Designing an antibody Fv against a YwqK family antitoxin

Our target is the toxin-antitoxin system YwqK family antitoxin from Hahella sp. KA22: MRKGSAMSQIDESLLEFNDDDLLVFEGKPYTGETFLNYAGGNIKRAMSYDNGLPSGCCKEWYESGQLKREWLAVRSQGASEEKQYYENGVTLSIRLTEHNIETSYEKYNESGELVEQRKLEANSPMAKVLERMRNVHA

We start from this Fv, with its heavy chain (HC) and light chain (LC) each numbered sequentially: VH: EVQLVESGGGLVQPGGSLKLSCAASGFTLTYLAIHWVRQASGKGLEWVGRINAKLAGGATAYAASMRGRLTISRDDSKNTAFLQMNSLKSDDTAMYYCVIPAGSSQFQWGQGTLVTVSS VL: DIVMTQSPLSLSVTPGEPASISCRSSQSLLDDDGKTRLEWYLQKPGQSPQPLIYLASRRASGVPDRFSGSGSGTDFTLKIIRVEAEDAGTYYCMQNLYSSLTFGQGTRLEIK

Predicted complex (target, then binder):
């Protein structure tokens, strides 16, 4: 925990990934928050890590400070939602995953109109994998 | 709608102190860096210092000419930044602006607040 | 420390004629993302600075197309194709790549 902060955070540019793709700080897999800045000092990205893997709320911003992307990082199981936005705040896309399987995807144009859609087909091979994963973890 | 409003300027004697405020409305300062820039009458623009967003590390930086005499702080719950100036000198007399990055590498400026350091 | 140098420091122009202002930085303003972080501002008497150009060559919202910016690396130019009376004021270049905002000395444009 960093002094004077309720939330520890480290500049992501000071950290490296090891050969196992774990984020490392002072020789150990990192647990805590990270940030990355634009040149003008505005925040670009905020990540949450648990033992070197993304875990929890993650966000990216445009240089304007407008939200660009937000997602829930999940280590192994569970449902997750990723939203992306145009710089004017209109939703660009929504992606749902469960057990690392995409269950739906929607993309919108800048007028807010749906322009692309994918949905996991009920009898597809991946839908069967998802059902097995649900049963193992239920 | 979107505004930056500086306040707290005025007349102060040499050696005195003054705290300036920069209040934002119509948008949120929480994710933004906040810069202070000054301009003496008839002179050019001079950067004074900056504070980064808290989520971006909250680091401050100051112009060498102001070394040891300034503290920049922020209160994101009040959507406001502050410039504390100490040991004021007559050559600190200037219009003080807050300046924020406002998208696409552009900056938004407030209207300024005048600081006069005189006996 | 980065130094921004403008020339000329003063310019007197007949309405309808072109104007050109140079700005030179002591270090490259090319960022790692490929963007060149140089801006131009106009300050009219009694006002705060108004944005004109960002990223070296892009016009800010509401800026007439008679204004253009060019240059890369360390050498930059602001041009006005046909100067109008409302263009009078002081022009500043500014870098926003390094930890500070550094301004040129300013170029005062007067209309004859």
């Amino acid at each position: 925990m960093r002094k004077g902060s309720a939330m520890s955070q480290i500049d992501e540019s000071l950290l490296e990934f090891n050969d196992d793709d774990l984020l490392v700080f002072e020789g150990k897999p990192y647990t805590g928050e990270t940030f990355l800045n634009y040149a003008g000092g505005n925040i670009k990205r905020a990540m949450s890590y648990d033992n070197g893997l993304p875990s929890g709320c993650c966000k990216e911003w445009y240089e304007s400070g407008q939200l660009k992307r937000e997602w829930l990082a999940v280590r192994s199981q569970g449902a997750s939602e990723e939203k992306q936005y145009y710089e004017n705040g209109v939703t660009l896309s929504i992606r749902l995953t469960e057990h690392n399987i995409e269950t739906s995807y929607e993309k919108y144009n800048e007028s807010g109109e749906l322009v692309e859609q994918r949905k996991l087909e009920a009898n597809s091979p991946m839908a069967k994998v998802l059902e097995r994963m649900r049963n193992v973890h239920a | 709608e979107v505004q930056l409003v500086e306040s707290g300027g005025g007349l102060v004697q040499p050696g005195g102190s003054l705290k300036l405020s920069c209040a934002a409305s119509g948008f949120t300062l929480t994710y933004l860096a906040i810069h202070w820039v000054r301009q003496a009458s008839g002179k050019g623009l001079e950067w004074v210092g900056r504070i980064n967003a808290k989520l971006a590390g909250g680091a401050t930086a100051y112009a060498a000419s102001m070394r040891g005499r300034l503290t920049i702080s922020r209160d994101d719950s009040k959507n406001t930044a502050f410039l504390q100036m100490n040991s004021l000198k007559s050559d600190d007399t200037a219009m003080y602006y807050c300046v924020i990055p406002a998208g696409s590498s552009q900056f938004q400026w407030g209207q300024g607040t005048l600081v006069t350091v005189s006996s | 420390d980065i130094v921004m140098t403008q020339s000329p420091l003063s310019l007197s122009v007949t309405p309808g004629e072109p104007a050109s202002i140079s700005c030179r930085s002591s270090q490259s303003l090319l960022d790692d993302d490929g963007k060149t972080r140089l801006e131009w501002y106009l300050q009219k008497p009694g006002q705060s600075p108004q944005p004109l150009i960002y990223l070296a060559s892009r016009r800010a919202s509401g800026v007439p197309d008679r204004f253009s910016g060019s240059g890369s690396g360390t050498d930059f130019t602001l041009k006005i194709i046909r100067v109008e009376a409302e263009d009078a004021g002081t022009y500043y270049c500014m870098q926003n790549l390094y930890s500070s905002l550094t301004f040129g000395q300013g170029t005062r444009l007067e209309i004859k």

Nothing here comes from measurement; every structure and every effect on binding is predicted.

Here's the takeaway for our first design, HC p.Leu32Asn/p.Asn52Trp: predicted binding holds steady. CDR-H1 trades a hydrophobic side chain for an amide, while CDR-H2 gains a large aromatic ring. The model cannot place the antibody reliably before or after, so we have no contacts to interpret. The starting design remains the incumbent, our best so far.

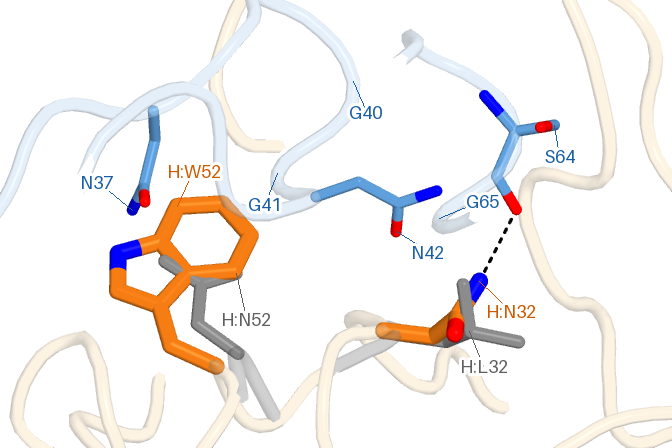
HC p.Leu32Asn/p.Asn52Trp, with old side chains in gray, new ones in orange and target residues, including Asn37, Asn42 and Ser64, in blue. The close-ups each come from a single predicted structure, whose polar contacts are dashed; the text counts only contacts that most of the models share.

The HC p.Ala56Thr/p.Ala102Leu variant shows poorer predicted binding. Small alanines in CDR-H2 and CDR-H3 both become branched residues. Crowding is conceivable, but without a dependable pose for either design, that is only a guess.

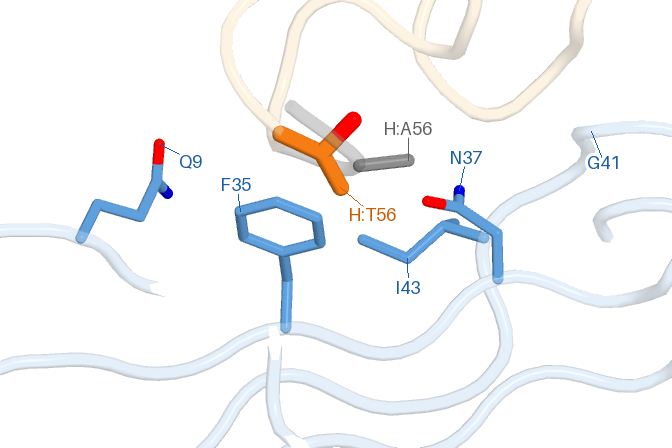
HC p.Ala56Thr, with target residues including Phe35, Asn37 and Ile43.

From what the model says, HC p.Leu32Gly/p.Gly103His likely diminishes binding. CDR-H1 loses a side chain and CDR-H3 acquires one, which could alter the flexibility of both loops. The placement stays uncertain, so contacts cannot explain the decline.

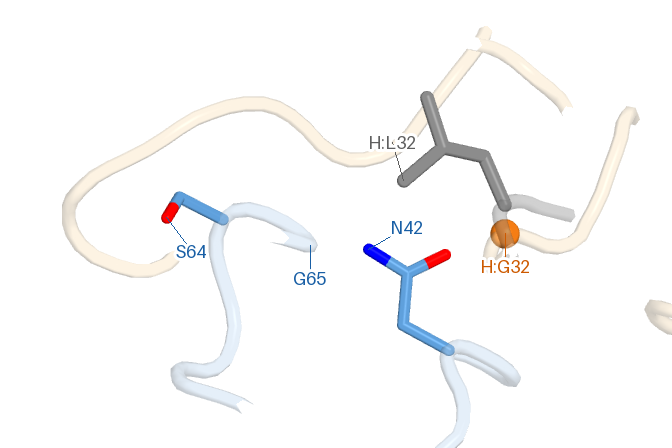
HC p.Leu32Gly, with target Asn42, Ser64 and Gly65.

With LC p.Asn96Gln, predicted binding comes out about equal to the incumbent's. This CDR-L3 amide grows by a methylene, and we now get a pose in which it grazes target Ala39, Gly40 and Glu63. Such faint contact presumably adds little, and the change is not kept.

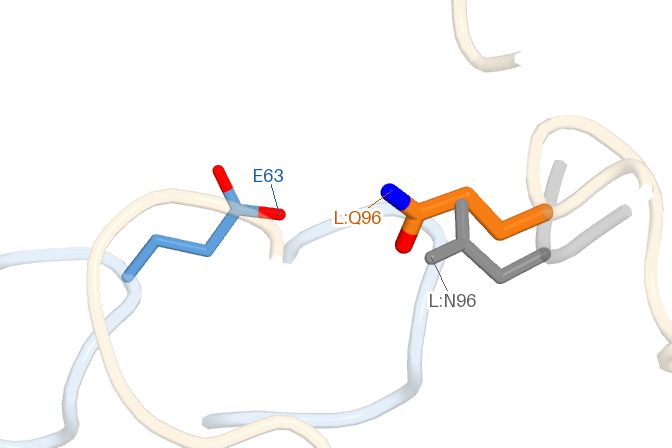
LC p.Asn96Gln, with target Glu63.

HC p.Ala56Asn/p.Ser104Lys leaves the antibody a weaker binder in the prediction. We add an amide to CDR-H2 and a positive charge to CDR-H3. Neither this design nor the incumbent settles convincingly on the target, so the cause stays open.

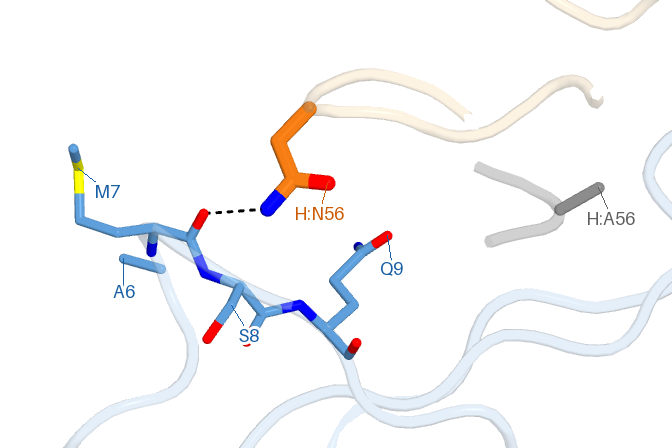
HC p.Ala56Asn, with the old binder laid onto the new pose and target Ala6 through Gln9.

Basically, HC p.Ala53Asn/p.Ala56Arg pushes predicted binding downward. Both CDR-H2 alanines become larger and polar, again with no trustworthy pose. Threonine, asparagine and arginine at HC position 56 have now all appeared in losing designs. That suggests a preference for something small, although each came with another change.

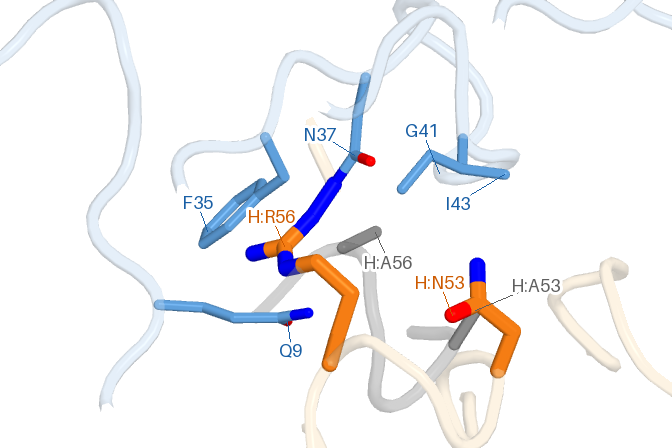
HC p.Ala53Asn/p.Ala56Arg, with target residues including Phe35, Asn37 and Ile43.

Here's the takeaway for HC p.Asn52Lys/LC p.Ser99Asp: predicted binding improves. Where the incumbent has no clear pose, this design has one. HC Lys52 in CDR-H2 brushes target Asn37 and Gly41, and LC Asp99 in CDR-L3 brushes target Ala39 and Gly41. Neither new charge forms a salt bridge with the target, so these light contacts hardly explain the gain. We carry both changes forward, unable to credit either alone.

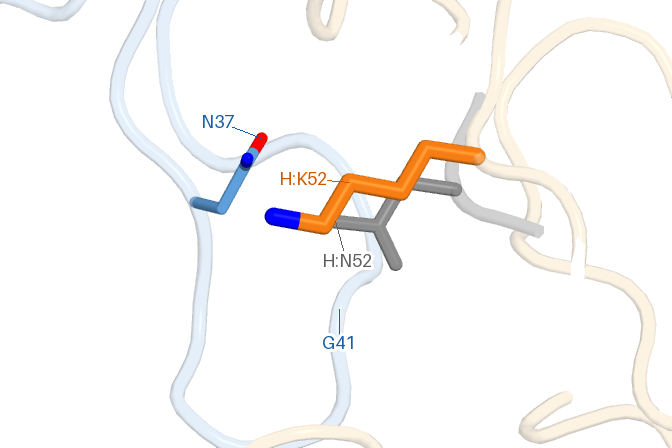
HC p.Asn52Lys, with target Asn37 and Gly41.

The HC p.Pro101Ile/p.Ser105Thr variant shows poorer predicted binding than our new incumbent. In CDR-H3, isoleucine keeps proline's backbone hydrogen bond to target Asn42 but no longer packs against it, and threonine drops serine's hydrogen bond to target Glu63. Elsewhere, HC Tyr31 and Leu55 engage target Ile43, while LC Asp31 comes away from target Ala39 and LC Asp33 loses its salt bridge to target Lys44. A reshaped CDR-H3 may shift the antibody at the light chain's expense.

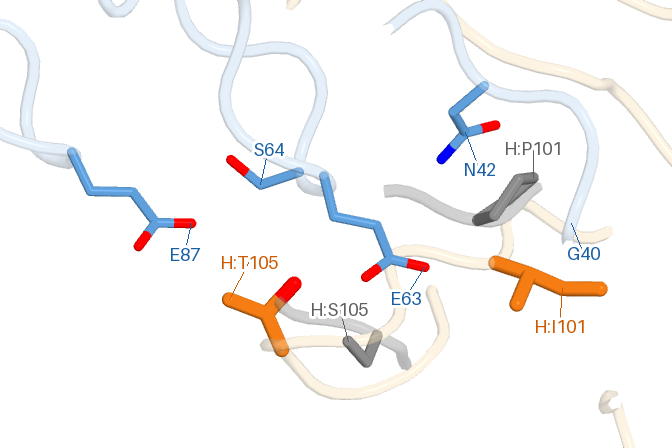
HC p.Pro101Ile/p.Ser105Thr, with target residues including Asn42 and Glu63.

From what the model says, HC p.Leu32Gln/p.Lys52Ser likely diminishes binding sharply. In the incumbent, HC Leu32 only skims target Asn42, Ser64 and Gly65, and HC Lys52 is similarly peripheral. Yet replacing them leaves no reliable pose. The contacts seem too slight to explain this, so perhaps one or both residues support the shape of the binding loops.

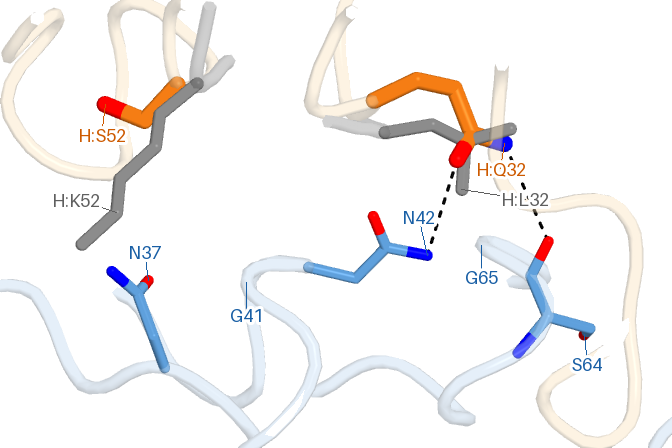
HC p.Leu32Gln/p.Lys52Ser, with target residues including Asn37, Asn42 and Ser64.

With HC p.Pro101Ser/LC p.Arg37Thr, predicted binding comes out weaker than for the incumbent. The proline rests against target Asn42 and bonds to it through the backbone. The arginine, in CDR-L1, lies against target Ala39 and forms a salt bridge with target Glu63. Without them the pose becomes uncertain, plausibly because we have removed both a rigid ring and a complementary charge.

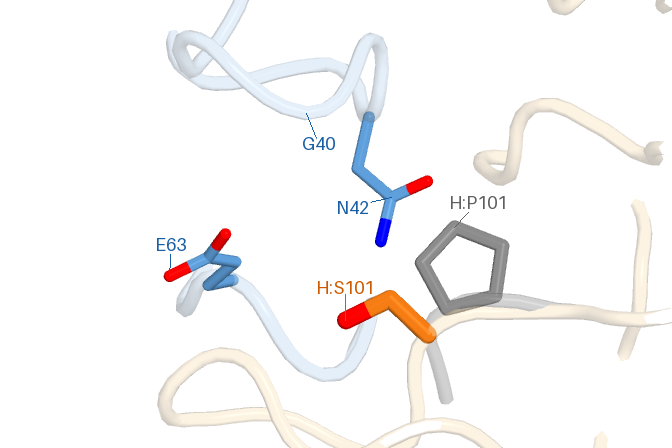
HC p.Pro101Ser, with target Gly40, Asn42 and Glu63.

HC p.Tyr31Leu leaves the antibody a stronger binder in the prediction. This CDR-H1 change comes alone, so we can give it the credit. Both tyrosine and leucine pack against Trp61 on a target strand, so the gain involves no new partner. A smaller, purely hydrophobic side chain may simply fit the indole ring better. This design becomes the incumbent.

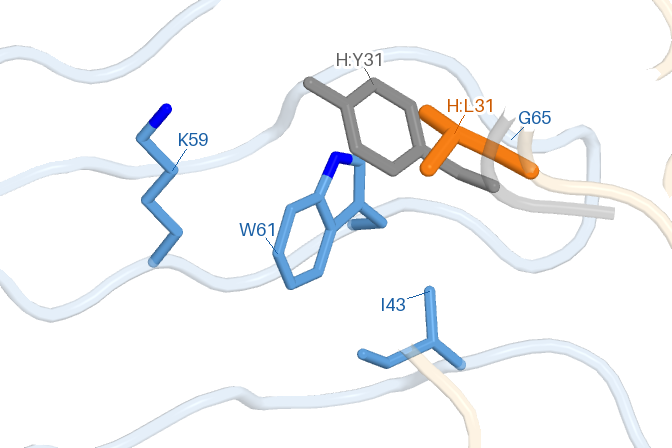
HC p.Tyr31Leu, with target residues including Ile43 and Trp61.

Basically, LC p.Asp33Gln/p.Lys35Asn moves predicted binding neither up nor down. In CDR-L1, glutamine replaces aspartate's salt bridge to target Lys44 with a hydrogen bond and adds packing against target Tyr38. Asparagine gives up lysine's salt bridge to target Glu63. The hydrogen bonds from HC Pro101 to target Asn42 and from HC Ser105 to target Glu63 also disappear. The new contacts may compensate, or those bonds may be worth little. We keep the incumbent.

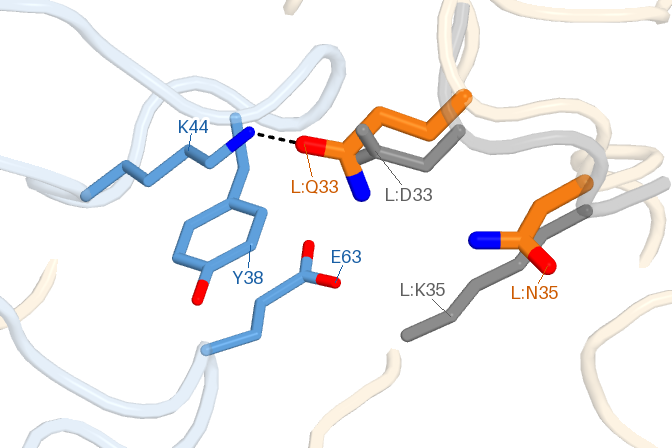
LC p.Asp33Gln/p.Lys35Asn, with target Tyr38, Lys44 and Glu63.

Here's the takeaway for HC p.Leu55His/p.Gly57Ile: predicted binding deteriorates. In CDR-H2, leucine packs against target Trp61 and makes a backbone hydrogen bond to target Gln9, whereas histidine merely grazes target Phe35. Isoleucine loses even glycine's faint contact with target Gln9 and Phe35. HC Leu31 and Leu32 gain contacts, but HC Ala56 lets go of target Asn37 and Ile43, and HC Pro101 loses its bond to target Asn42. The added polarity and bulk may unseat CDR-H2.

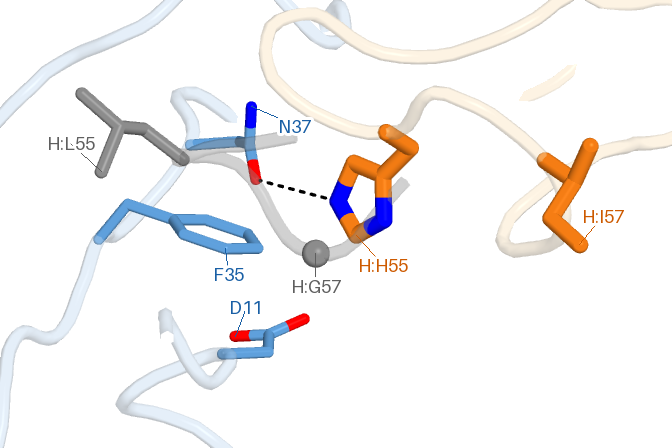
HC p.Leu55His/p.Gly57Ile, with the old binder laid onto the new pose and target Asp11, Phe35 and Asn37.

The HC p.Leu55Gly/p.Gly103Ser variant shows far poorer predicted binding. We remove the leucine that covers target Trp61 and add a side chain where CDR-H3 passes close to target Glu63 and Ser64. No convincing pose survives. Lost hydrophobic packing is a plausible cause, though the serine could contribute too.

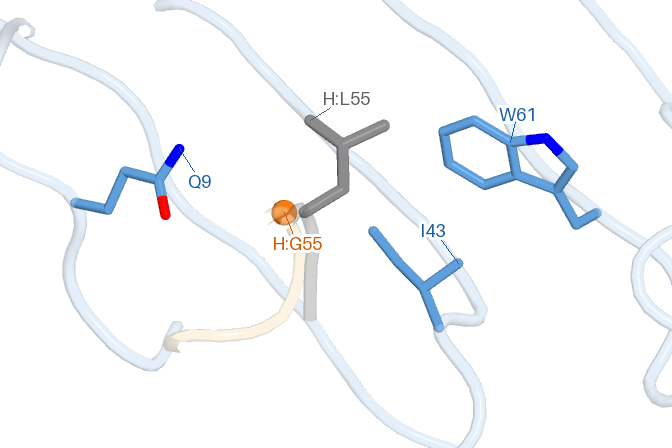
HC p.Leu55Gly, with target Gln9, Ile43 and Trp61.

From what the model says, HC p.Gly57Asn/p.Ala102Gly likely enhances binding. Where glycine offered only a glancing contact, the HC Asn57 amide hydrogen-bonds to the backbone of target Gln9. In CDR-H3, alanine's light touch on target Ser64 becomes glycine's on target Glu63.

The surroundings adjust as well. HC Leu31 now packs against target Ile43 and bonds with it backbone to backbone, and HC Leu32 settles against target Asn42. In exchange, HC Leu55 loses its backbone bond to target Gln9, and HC Ala56 releases target Asn37 and Ile43. The same CDR-H1 gains appeared in the weaker design with HC Ile57, so they seem insufficient alone. The new hydrogen bond or a more flexible CDR-H3 may make the difference, and both changes join the incumbent.

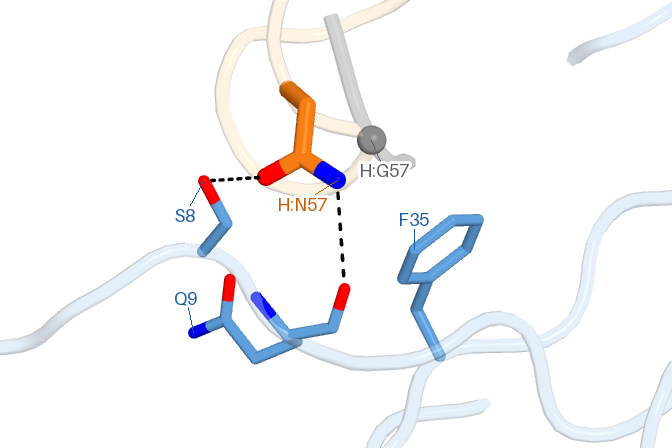
HC p.Gly57Asn, with target Ser8, Gln9 and Phe35.

With HC p.Leu55Asp/p.Gly103Asp, predicted binding comes out far weaker than for the incumbent. By now HC Leu55 nestles against target Gln9, Ile43 and Trp61, and the HC Gly103 backbone hydrogen-bonds to target Glu63. With the aspartates, the model finds no dependable pose. Both look ill-suited, since one would bury a charge against hydrophobic residues and the other would face a like charge.

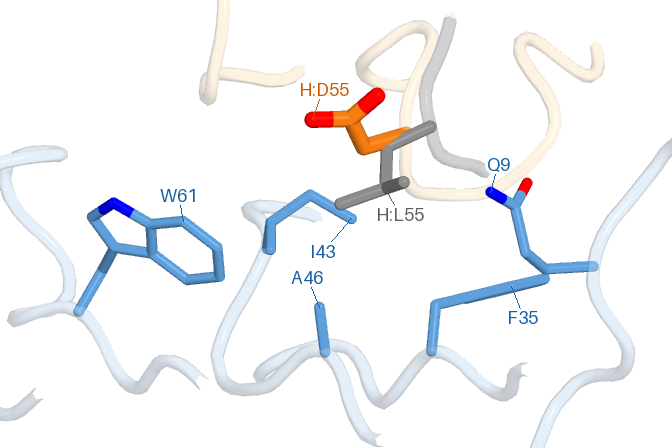
HC p.Leu55Asp, laid onto the earlier design's pose, with target residues including Gln9, Ile43 and Trp61.

HC p.Ala33Gln/LC p.Arg37Ile leaves the antibody a much weaker binder in the prediction. In CDR-H1, glutamine preserves alanine's contacts with target Gly41 and Asn42 and adds a hydrogen bond to the backbone of target Gly40. Isoleucine, however, loses arginine's salt bridge to target Glu63 and scarcely reaches target Ala39. HC Gly103 also loses its bond to that glutamate, while HC Gln106 gains packing against target Ser64. Losing the hold on the glutamate probably outweighs the additions, although we cannot separate the two changes.

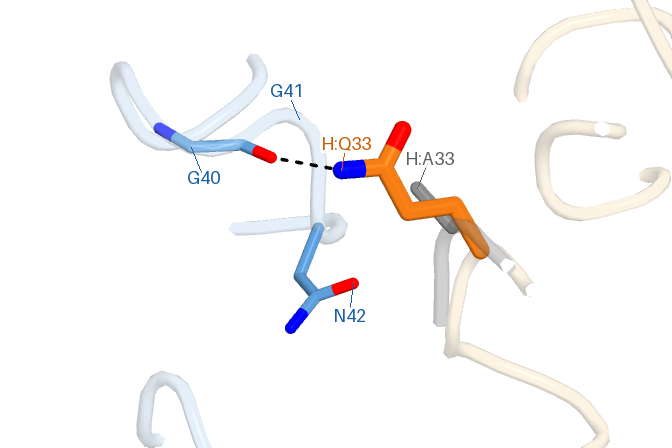
HC p.Ala33Gln, with target Gly40, Gly41 and Asn42.

So our best design overall combines HC p.Tyr31Leu/p.Asn52Lys/p.Gly57Asn/p.Ala102Gly with LC p.Ser99Asp. It is predicted to bind far better than the start, with moderate confidence in the modelled interface.

Here is its sequence: VH: EVQLVESGGGLVQPGGSLKLSCAASGFTLTLLAIHWVRQASGKGLEWVGRIKAKLANGATAYAASMRGRLTISRDDSKNTAFLQMNSLKSDDTAMYYCVIPGGSSQFQWGQGTLVTVSS VL: DIVMTQSPLSLSVTPGEPASISCRSSQSLLDDDGKTRLEWYLQKPGQSPQPLIYLASRRASGVPDRFSGSGSGTDFTLKIIRVEAEDAGTYYCMQNLYDSLTFGQGTRLEIK

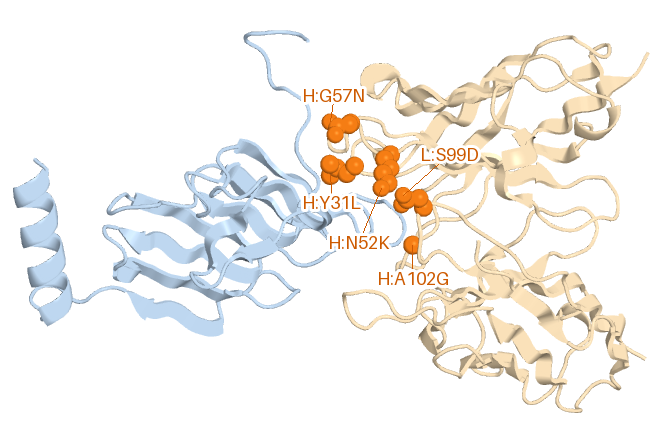
The whole final complex, with the target in pale blue, the binder in pale orange and side chains that differ from the start as orange spheres.

What, then, does this target want? The predictions favor aliphatic side chains against target Ile43 and Trp61, supplied by HC Leu31 and Leu55, with small alanines at HC positions 53 and 56 against target Ile43 and Phe35, respectively. HC Leu32 and Ala33 meet the target loop around Asn42, and an amide at HC position 57 reaches the backbone of target Gln9. HC Lys52 and LC Asp99 are favored as a pair, for reasons the contacts leave unclear.

Around target Glu63, the predictions favor glycines at HC positions 102 and 103 and a positive charge from LC Arg37, with HC Phe107 resting against neighboring target Ser64. LC Asp31 and Arg37 lie against target Ala39, and LC Asp33 pairs with target Lys44, though glutamine appears tolerable there.

Of the gains, only HC Leu31 is isolated by a single change, and every loss comes from paired changes. With that caution, the predictions argue against making HC position 55 tiny, polar or charged, enlarging HC positions 56 or 103, replacing HC Pro101, or removing the positive charge at LC position 37.